A tyrosine in a loop, wedged between a leucine and two prolines, is the landmark of the site we are looking at. Around it lie a lysine, some acidic and polar residues, and a phenylalanine from much further along the chain. The target is a type II toxin-antitoxin system RelE/ParE family toxin from Selenomonas.

Here is the target sequence: MDIVYKNKNVESVCVDYRVAKRRYNSKIAEKLFAALELIRNAESIKDVALYPPFHFHALKGDWNGFFAIDLGRRLGYRLIVRPKRGGNYVTAAEVFSASAVEIIVIQIEEVSNHYE

Our binder is a nanobody, and it starts as this: QVQLQESGGGLVQAGGSLRLSCAASRSLDSIDIMNWYRQPPGMQRELVATIFSSGLIFYADSVKGRFTISRDRARNTVYLQMNSLKPEDTGVYYCNAIEIDEDEPEVLDYWGQGTQVTVSS

Computed backbone of the complex, before any changes:
């Protein structure tokens, strides 16, 4: 997939392992970079959504169109993402349907320990 | 629906090799992901290897370089070649298939019954 970033701060954490390690720790940085490697090699959001270790799921309410990827259950960190199609954010129904193969861009929003 | 049948498990000495097979009742091209899991004695089931319909492959760190997942589309079969086996590889190995339902926005999840692998020291 094509990865885009919400802002420069998010980008710096996602492209430089030393920044991620300093910001969080080596365990979180390893999980983050492993998740990003899968996402880069995925053909579409379908691969990301179905990969069991991610526990990929839609967020609710005001977070509609946001999704979470588990970065380590006991670590309490998640990667918050927004899949996109044609420059538009997509719904959970689109992600978990045959249309998932058309969703080839993903925006990284944050690495967070607050969204469960 | 997809039915999955594992075979190829057994008793092997440490350093040995086994090849597991998972026969699917339907074309592998229609299944989005095939996984191998294992359940060590007294432990939770853990992911070992993943093959996507695209051919993209991922391994658990504990088996990288020793295990190889592959498929034979003509036989609707996924394999797990296990080399340099260790006692900690002992467990029940399960085949798992996942697909998105074509008619409903939902994920479908299928499991085989498992095959025992025992690695003696």

Residues are numbered sequentially along each chain, not by an antibody scheme. All the structures and binding effects here come from computation, not from measurement.

At the outset, the binder's Leu47, Thr50, Phe52 and Phe58 surround that tyrosine, the target's Tyr51. CDR1 and CDR3 converge on the target's Lys46 and Leu50, and CDR3 also reaches its Phe96. Each round makes replacements in the best binder so far, the current lead.

## Round 1: positions 54 and 56

The variant with serine 54 to leucine and leucine 56 to proline shows far poorer predicted binding. In the lead's CDR2, Ser54 rests on target Glu43 and Leu56 on target Asn41; the variant cannot be placed reliably. Extra bulk at 54 or proline's backbone constraint could be responsible.

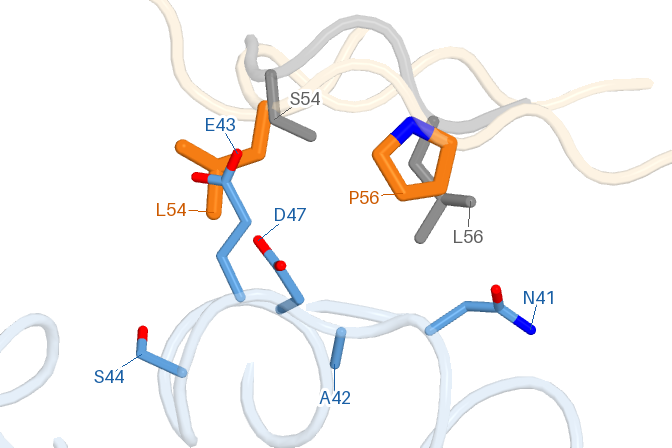
Serine 54 to leucine and leucine 56 to proline, overlaid on the lead's pose near target Asn41 and Glu43, with old side chains gray, new ones orange and target residues blue. Each close-up shows one of several predicted models, with close polar atoms joined by dashes; the description keeps to bonds found in a majority of the models.

## Round 2: positions 54 and 98

Serine 54 to arginine with isoleucine 98 to threonine: a far worse binder, by prediction. No dependable complex emerges. Arginine might have complemented target Glu43, but may be too large, while threonine offers less hydrocarbon where Ile98 meets target Leu50 and Pro52. We cannot separate the two effects.

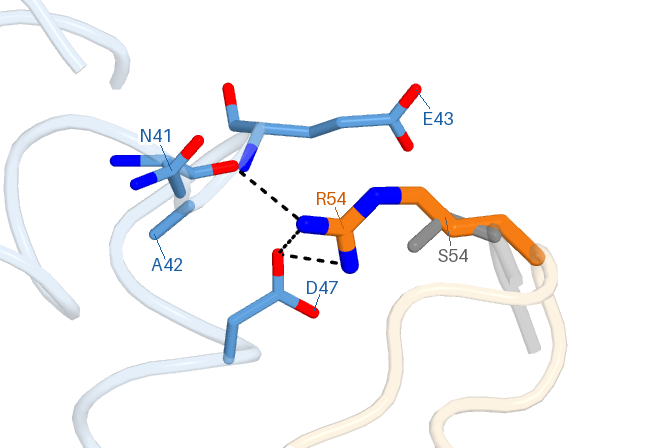
Serine 54 to arginine, beside target Asn41, Glu43 and Asp47.

## Round 3: position 105

Now we look at proline 105 to glycine, predicted to do essentially nothing to binding. This CDR3 proline only grazes target Ala93 and Phe96, and glycine still grazes the latter. The binder's Glu102 gains a salt bridge to target Lys46 and contact with Ala98, while its Ile100 loses target Ser97. The lead stays.

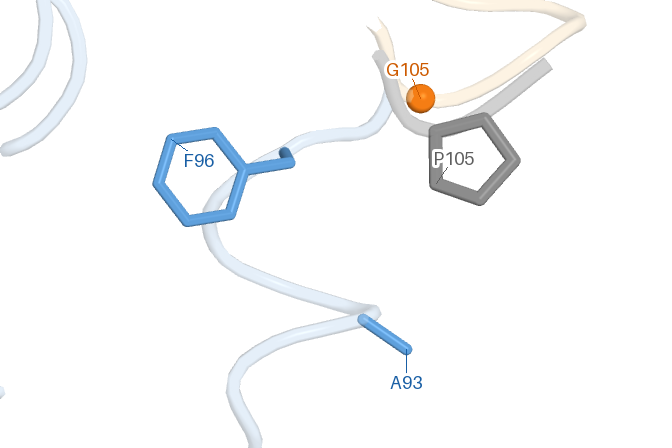
Proline 105 to glycine, near target Ala93 and Phe96.

## Round 4: position 54

Serine 54 to phenylalanine versus the current lead: far weaker in the model, with no trustworthy placement. This time position 54 changes alone, suggesting that the spot beside target Glu43 suits a small polar side chain much better than a large ring.

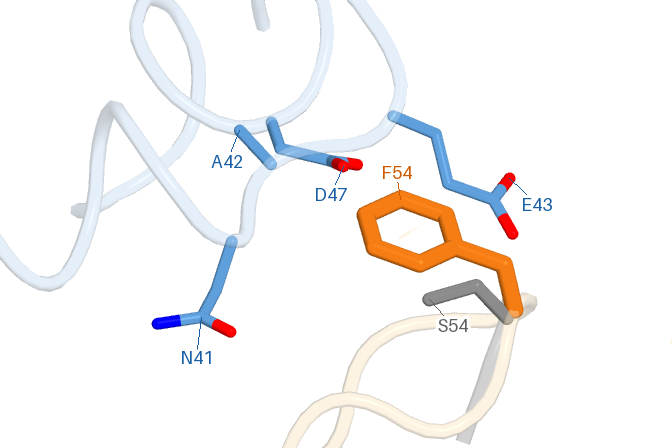
Serine 54 to phenylalanine, overlaid on the lead's pose near target Asn41, Glu43 and Asp47.

## Round 5: position 53

The serine 53 to arginine variant shows better predicted binding, and becomes the current lead. Serine has no consistent target contact, and arginine ends up near target Lys46, another positive charge. That ought to be unfavorable, so the contacts do not explain the gain.

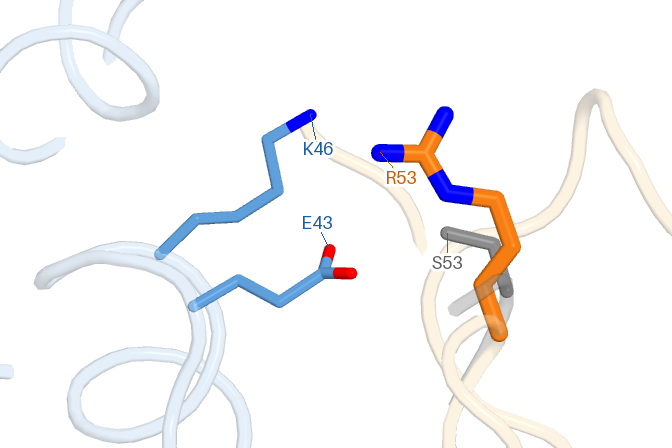
Serine 53 to arginine, near target Glu43 and Lys46.

## Round 6: positions 50 and 56

Threonine 50 to asparagine with leucine 56 to isoleucine: a far worse predicted binder. The lead sets Thr50 against target Tyr51 and Leu56 against target Asn41, but the variant finds no clear binding mode. Both replacements roughly preserve size, which suggests that shape matters here.

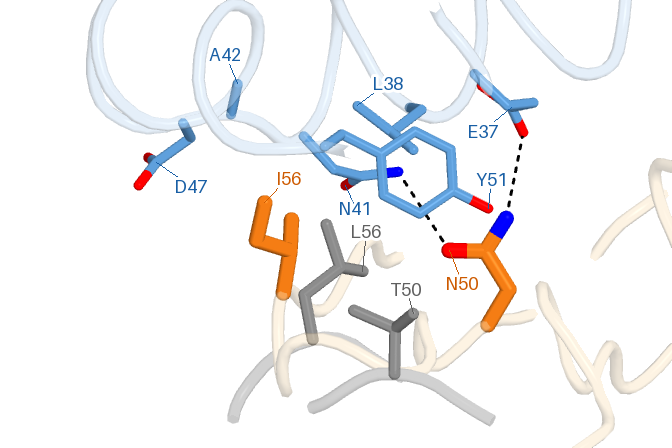
Threonine 50 to asparagine and leucine 56 to isoleucine, near target Leu38, Asn41 and Tyr51.

## Round 7: position 52

Next is phenylalanine 52 to tyrosine, and the prediction is sharply reduced binding. In the current lead, Phe52 lies against target Leu38, Asp47 and Tyr51. Add a single hydroxyl and the docking becomes uncertain, perhaps because that group finds neither room nor a hydrogen-bond partner.

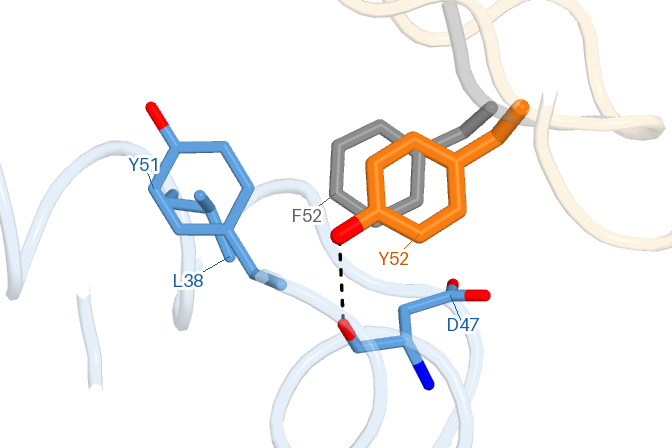
Phenylalanine 52 to tyrosine, among target Leu38, Asp47 and Tyr51.

## Round 8: positions 33 and 54

Isoleucine 33 to tryptophan with serine 54 to valine, against the current lead: far weaker, as computed. Ile33 in CDR1 normally touches target Leu50, and Ser54 target Glu43. Both side chains grow, so crowding is plausible, though we have no reliable structure to check.

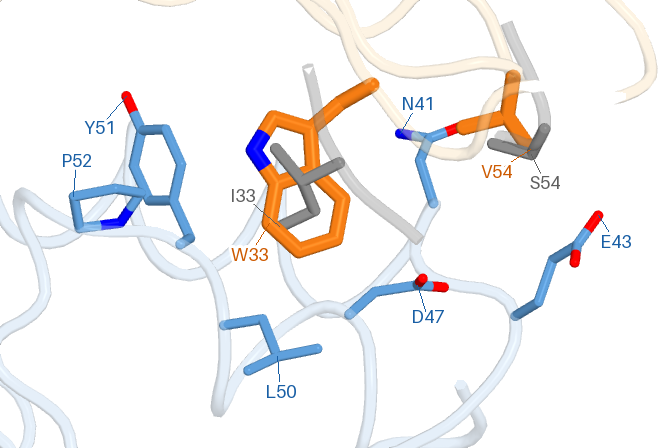
Isoleucine 33 to tryptophan and serine 54 to valine, near target Glu43, Leu50 and Tyr51.

## Round 9: position 56

The leucine 56 to isoleucine variant shows poorer predicted binding. Either isomer contacts target Asn41, so branching nearer the backbone presumably fits less well. The drop is smaller than in round 6, implying that asparagine at 50 added to that loss.

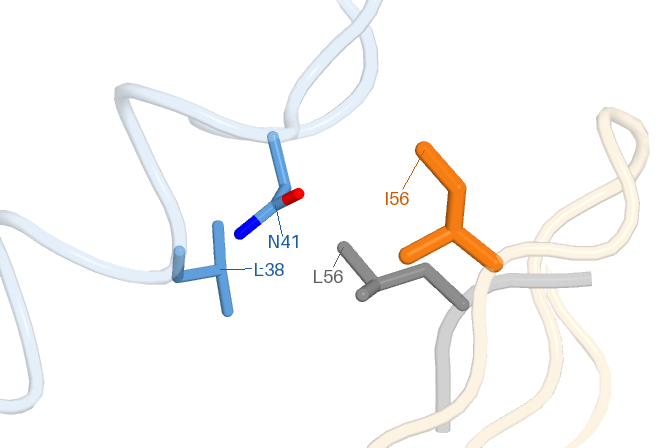
Leucine 56 to isoleucine, beside target Leu38 and Asn41.

## Round 10: position 101

Aspartate 101 to valine: a far worse binder in the calculation, with no settled position on the target. Asp101 only brushes target Ala98, so direct contact hardly accounts for this. It may instead help CDR3 hold its shape.

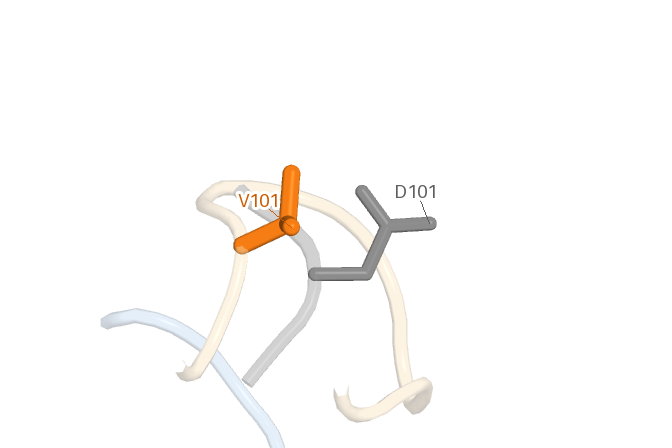
Aspartate 101 to valine, with no target residue near enough to draw.

## Round 11: position 35

We turn to asparagine 35 to tyrosine, predicted to reduce binding greatly. Asn35 just reaches target Pro52, and the variant yields no convincing complex. A light contact need not mean spare room, and the ring may simply not fit.

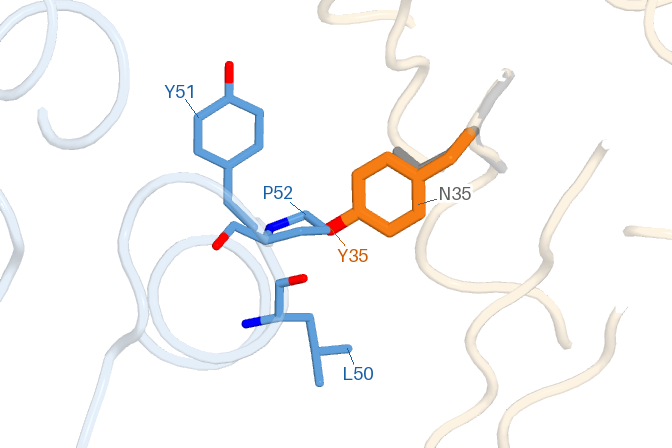
Asparagine 35 to tyrosine, overlaid on the lead's pose near target Leu50, Tyr51 and Pro52.

## Round 12: positions 35 and 58

Asparagine 35 to valine with phenylalanine 58 to aspartate, versus the current lead: about equivalent in predicted binding, and not carried forward. Val35 keeps the faint touch on target Pro52. Asp58 still meets target Leu38 and Tyr51, and adds a hydrogen bond to the tyrosine, which may offset losing the ring.

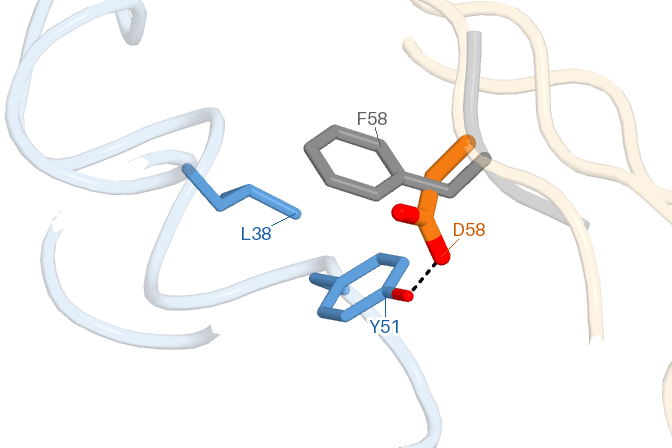
Phenylalanine 58 to aspartate, beside target Leu38 and Tyr51.

## Round 13: positions 33 and 105

The variant with isoleucine 33 to tyrosine and proline 105 to leucine shows far poorer modelled binding, and its placement is unresolved. Pro105 merely skims target Ala93, Phe96 and Ser97, whereas Ile33 presses on target Leu50. That makes the ring at 33 a suspect, without clearing the leucine.

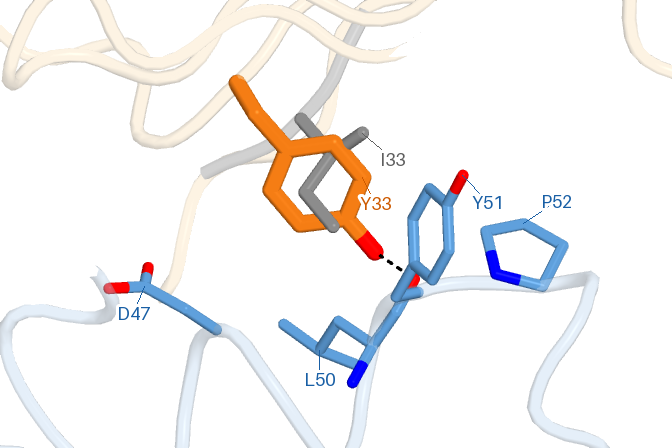
Isoleucine 33 to tyrosine, near target Asp47, Leu50 and Tyr51.

## Round 14: position 50

Threonine 50 to isoleucine: predicted to be a far worse binder. Contact with target Tyr51 survives, and the binder's Pro105 settles onto target Phe96. But its Phe52 loses target Leu38, and its Glu106 loses a backbone-to-backbone hydrogen bond with target Phe96. Trading a hydroxyl for a larger hydrocarbon group seems to shift the wider interface.

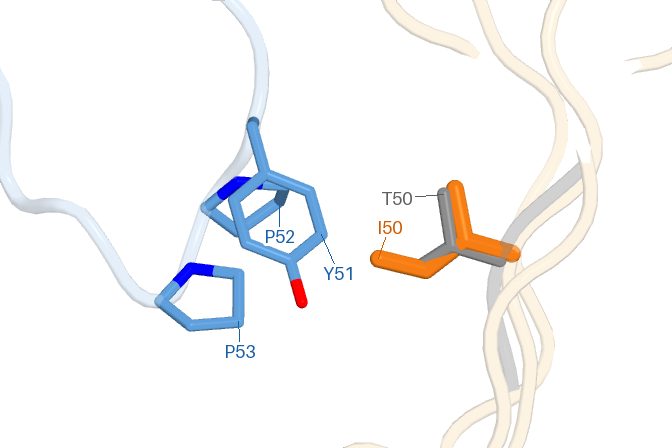
Threonine 50 to isoleucine, beside target Tyr51, Pro52 and Pro53.

## Round 15: positions 33 and 52

Consider isoleucine 33 to tyrosine with phenylalanine 52 to leucine. The prediction is much reduced binding, without a credible docked structure. The pair adds bulk at target Leu50 and removes the ring that meets target Leu38, Asp47 and Tyr51. Every aromatic tried at 33 has fared badly, but always alongside another replacement.

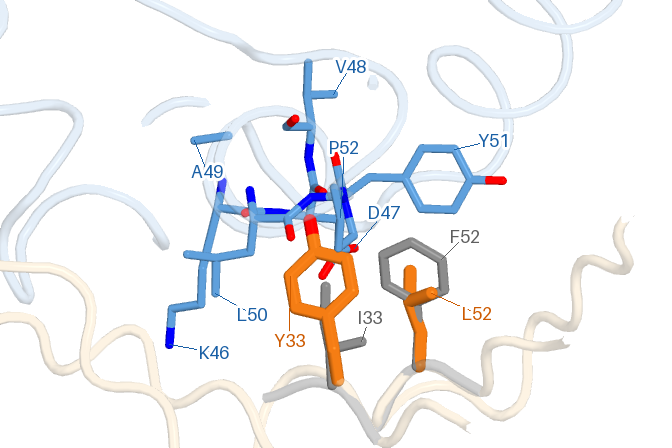
Isoleucine 33 to tyrosine and phenylalanine 52 to leucine, overlaid on the lead's pose near target Asp47, Leu50 and Tyr51.

## Round 16: position 98

Isoleucine 98 to tyrosine against the current lead: roughly equivalent by prediction, so isoleucine stays. Contact moves from target Leu50 to Pro52, and the binder's Glu106 loses its backbone hydrogen bond to target Phe96. There is apparently room for a ring here, but no net reward.

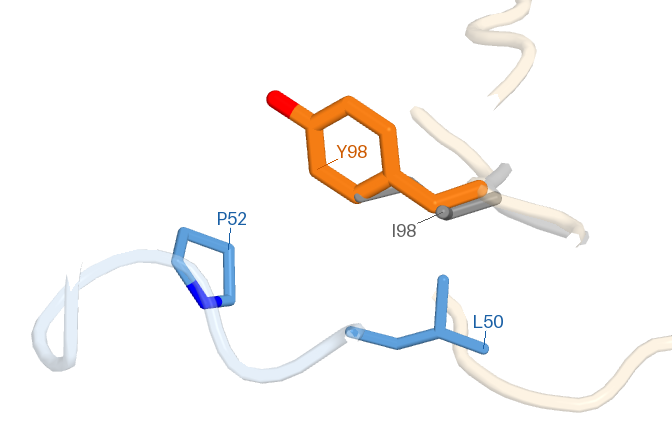
Isoleucine 98 to tyrosine, near target Leu50 and Pro52.

## Round 17: positions 32 and 58

The variant with aspartate 32 to glycine and phenylalanine 58 to valine shows far poorer computed binding. Glycine gives up the salt bridge to target Lys46 and the packing against Lys46 and Leu50, scarcely reaching target Asp47. Val58 keeps target Tyr51 but loses Leu38, which the binder's Leu56 picks up. The salt bridge is a likely cost, though either replacement could contribute.

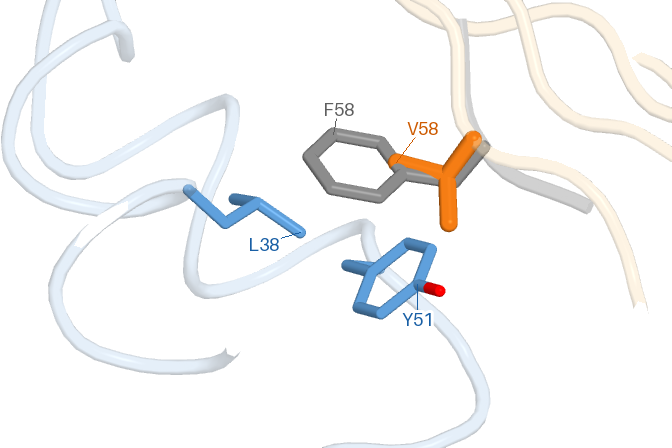
Phenylalanine 58 to valine, near target Leu38 and Tyr51.

## Round 18: position 58

Phenylalanine 58 to tyrosine: a better predicted binder, and Tyr58 joins Arg53 in the current lead. The ring lies against target Leu38 and Tyr51 as before, so the contacts leave the gain unexplained. Possibly the hydroxyl suits the polar surroundings of target Asn41.

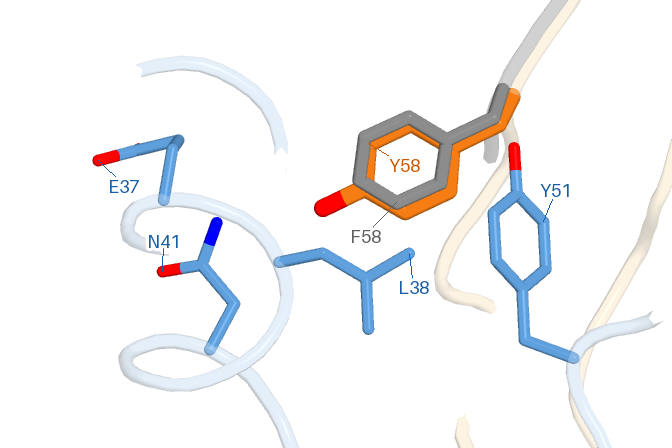
Phenylalanine 58 to tyrosine, among target Glu37, Leu38, Asn41 and Tyr51.

## Round 19: positions 100 and 105

Now take isoleucine 100 to leucine with proline 105 to glycine. The pair is predicted to enhance binding, and both are kept. Leu100 retains target Lys46, Leu50, Phe96 and Ser97, while Gly105 brushes only target Phe96. The binder's Ile98 gains target Pro52, and its Glu102 gains a salt bridge to target Lys46 and contact with Ser97. In exchange, its Tyr58 loses target Tyr51, and its Glu106 loses the backbone bond to target Phe96.

Glycine alone brought that same salt bridge in round 3 without a clear benefit. The gain may therefore depend on the leucine, the pairing, or the changed lead.

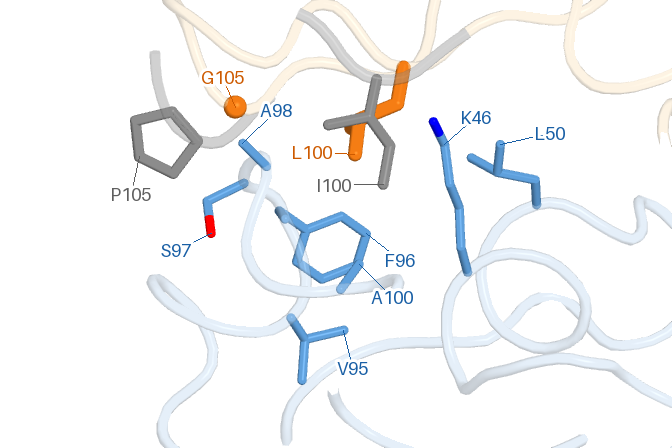
Isoleucine 100 to leucine and proline 105 to glycine, near target Lys46, Leu50, Phe96 and Ser97.

## What this target wants

The best design overall carries Arg53, Tyr58, Leu100 and Gly105: QVQLQESGGGLVQAGGSLRLSCAASRSLDSIDIMNWYRQPPGMQRELVATIFRSGLIYYADSVKGRFTISRDRARNTVYLQMNSLKPEDTGVYYCNAIELDEDEGEVLDYWGQGTQVTVSS

It is predicted to bind far better than the starting nanobody. Its interface is modelled with confidence, and includes a hydrogen bond from Tyr58 to target Asn41.

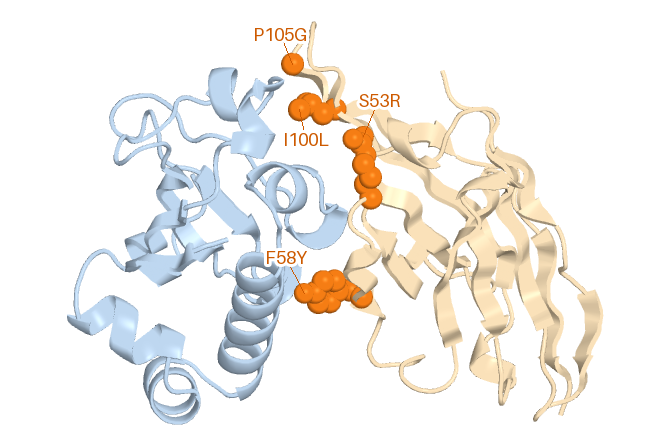
The whole final complex, with the target pale blue, the binder pale orange, and side chains that differ from the start as orange spheres.

Around the target's Tyr51, Leu38 and Asn41, the predictions favor a closely fitted CDR2: threonine at 50, phenylalanine at 52, leucine at 56 and tyrosine at 58. They also favor a small serine at 54, beside target Glu43, and arginine at 53, for reasons that remain unclear.

Over the target's Leu50, they favor aliphatic side chains, here the binder's Ile33, Ile98, Leu100 and Val107, with Leu100 and Val107 extending to target Phe96. Val107 was never varied, and position 98 also tolerates tyrosine. The target's Lys46 is met by acidic partners, the binder's Asp32 and Glu102, the latter engaging when glycine occupies 105.

The predictions argue against bulky residues at binder positions 35 and 54, isoleucine at 50 or 56, a hydroxyl on the ring at 52, and valine in place of Asp101. With less certainty, since these came only in pairs, they disfavor aromatics at 33 and removing Asp32. They also favor judging each position by its surroundings: the same added hydroxyl that greatly weakens predicted binding at 52 strengthens it at 58.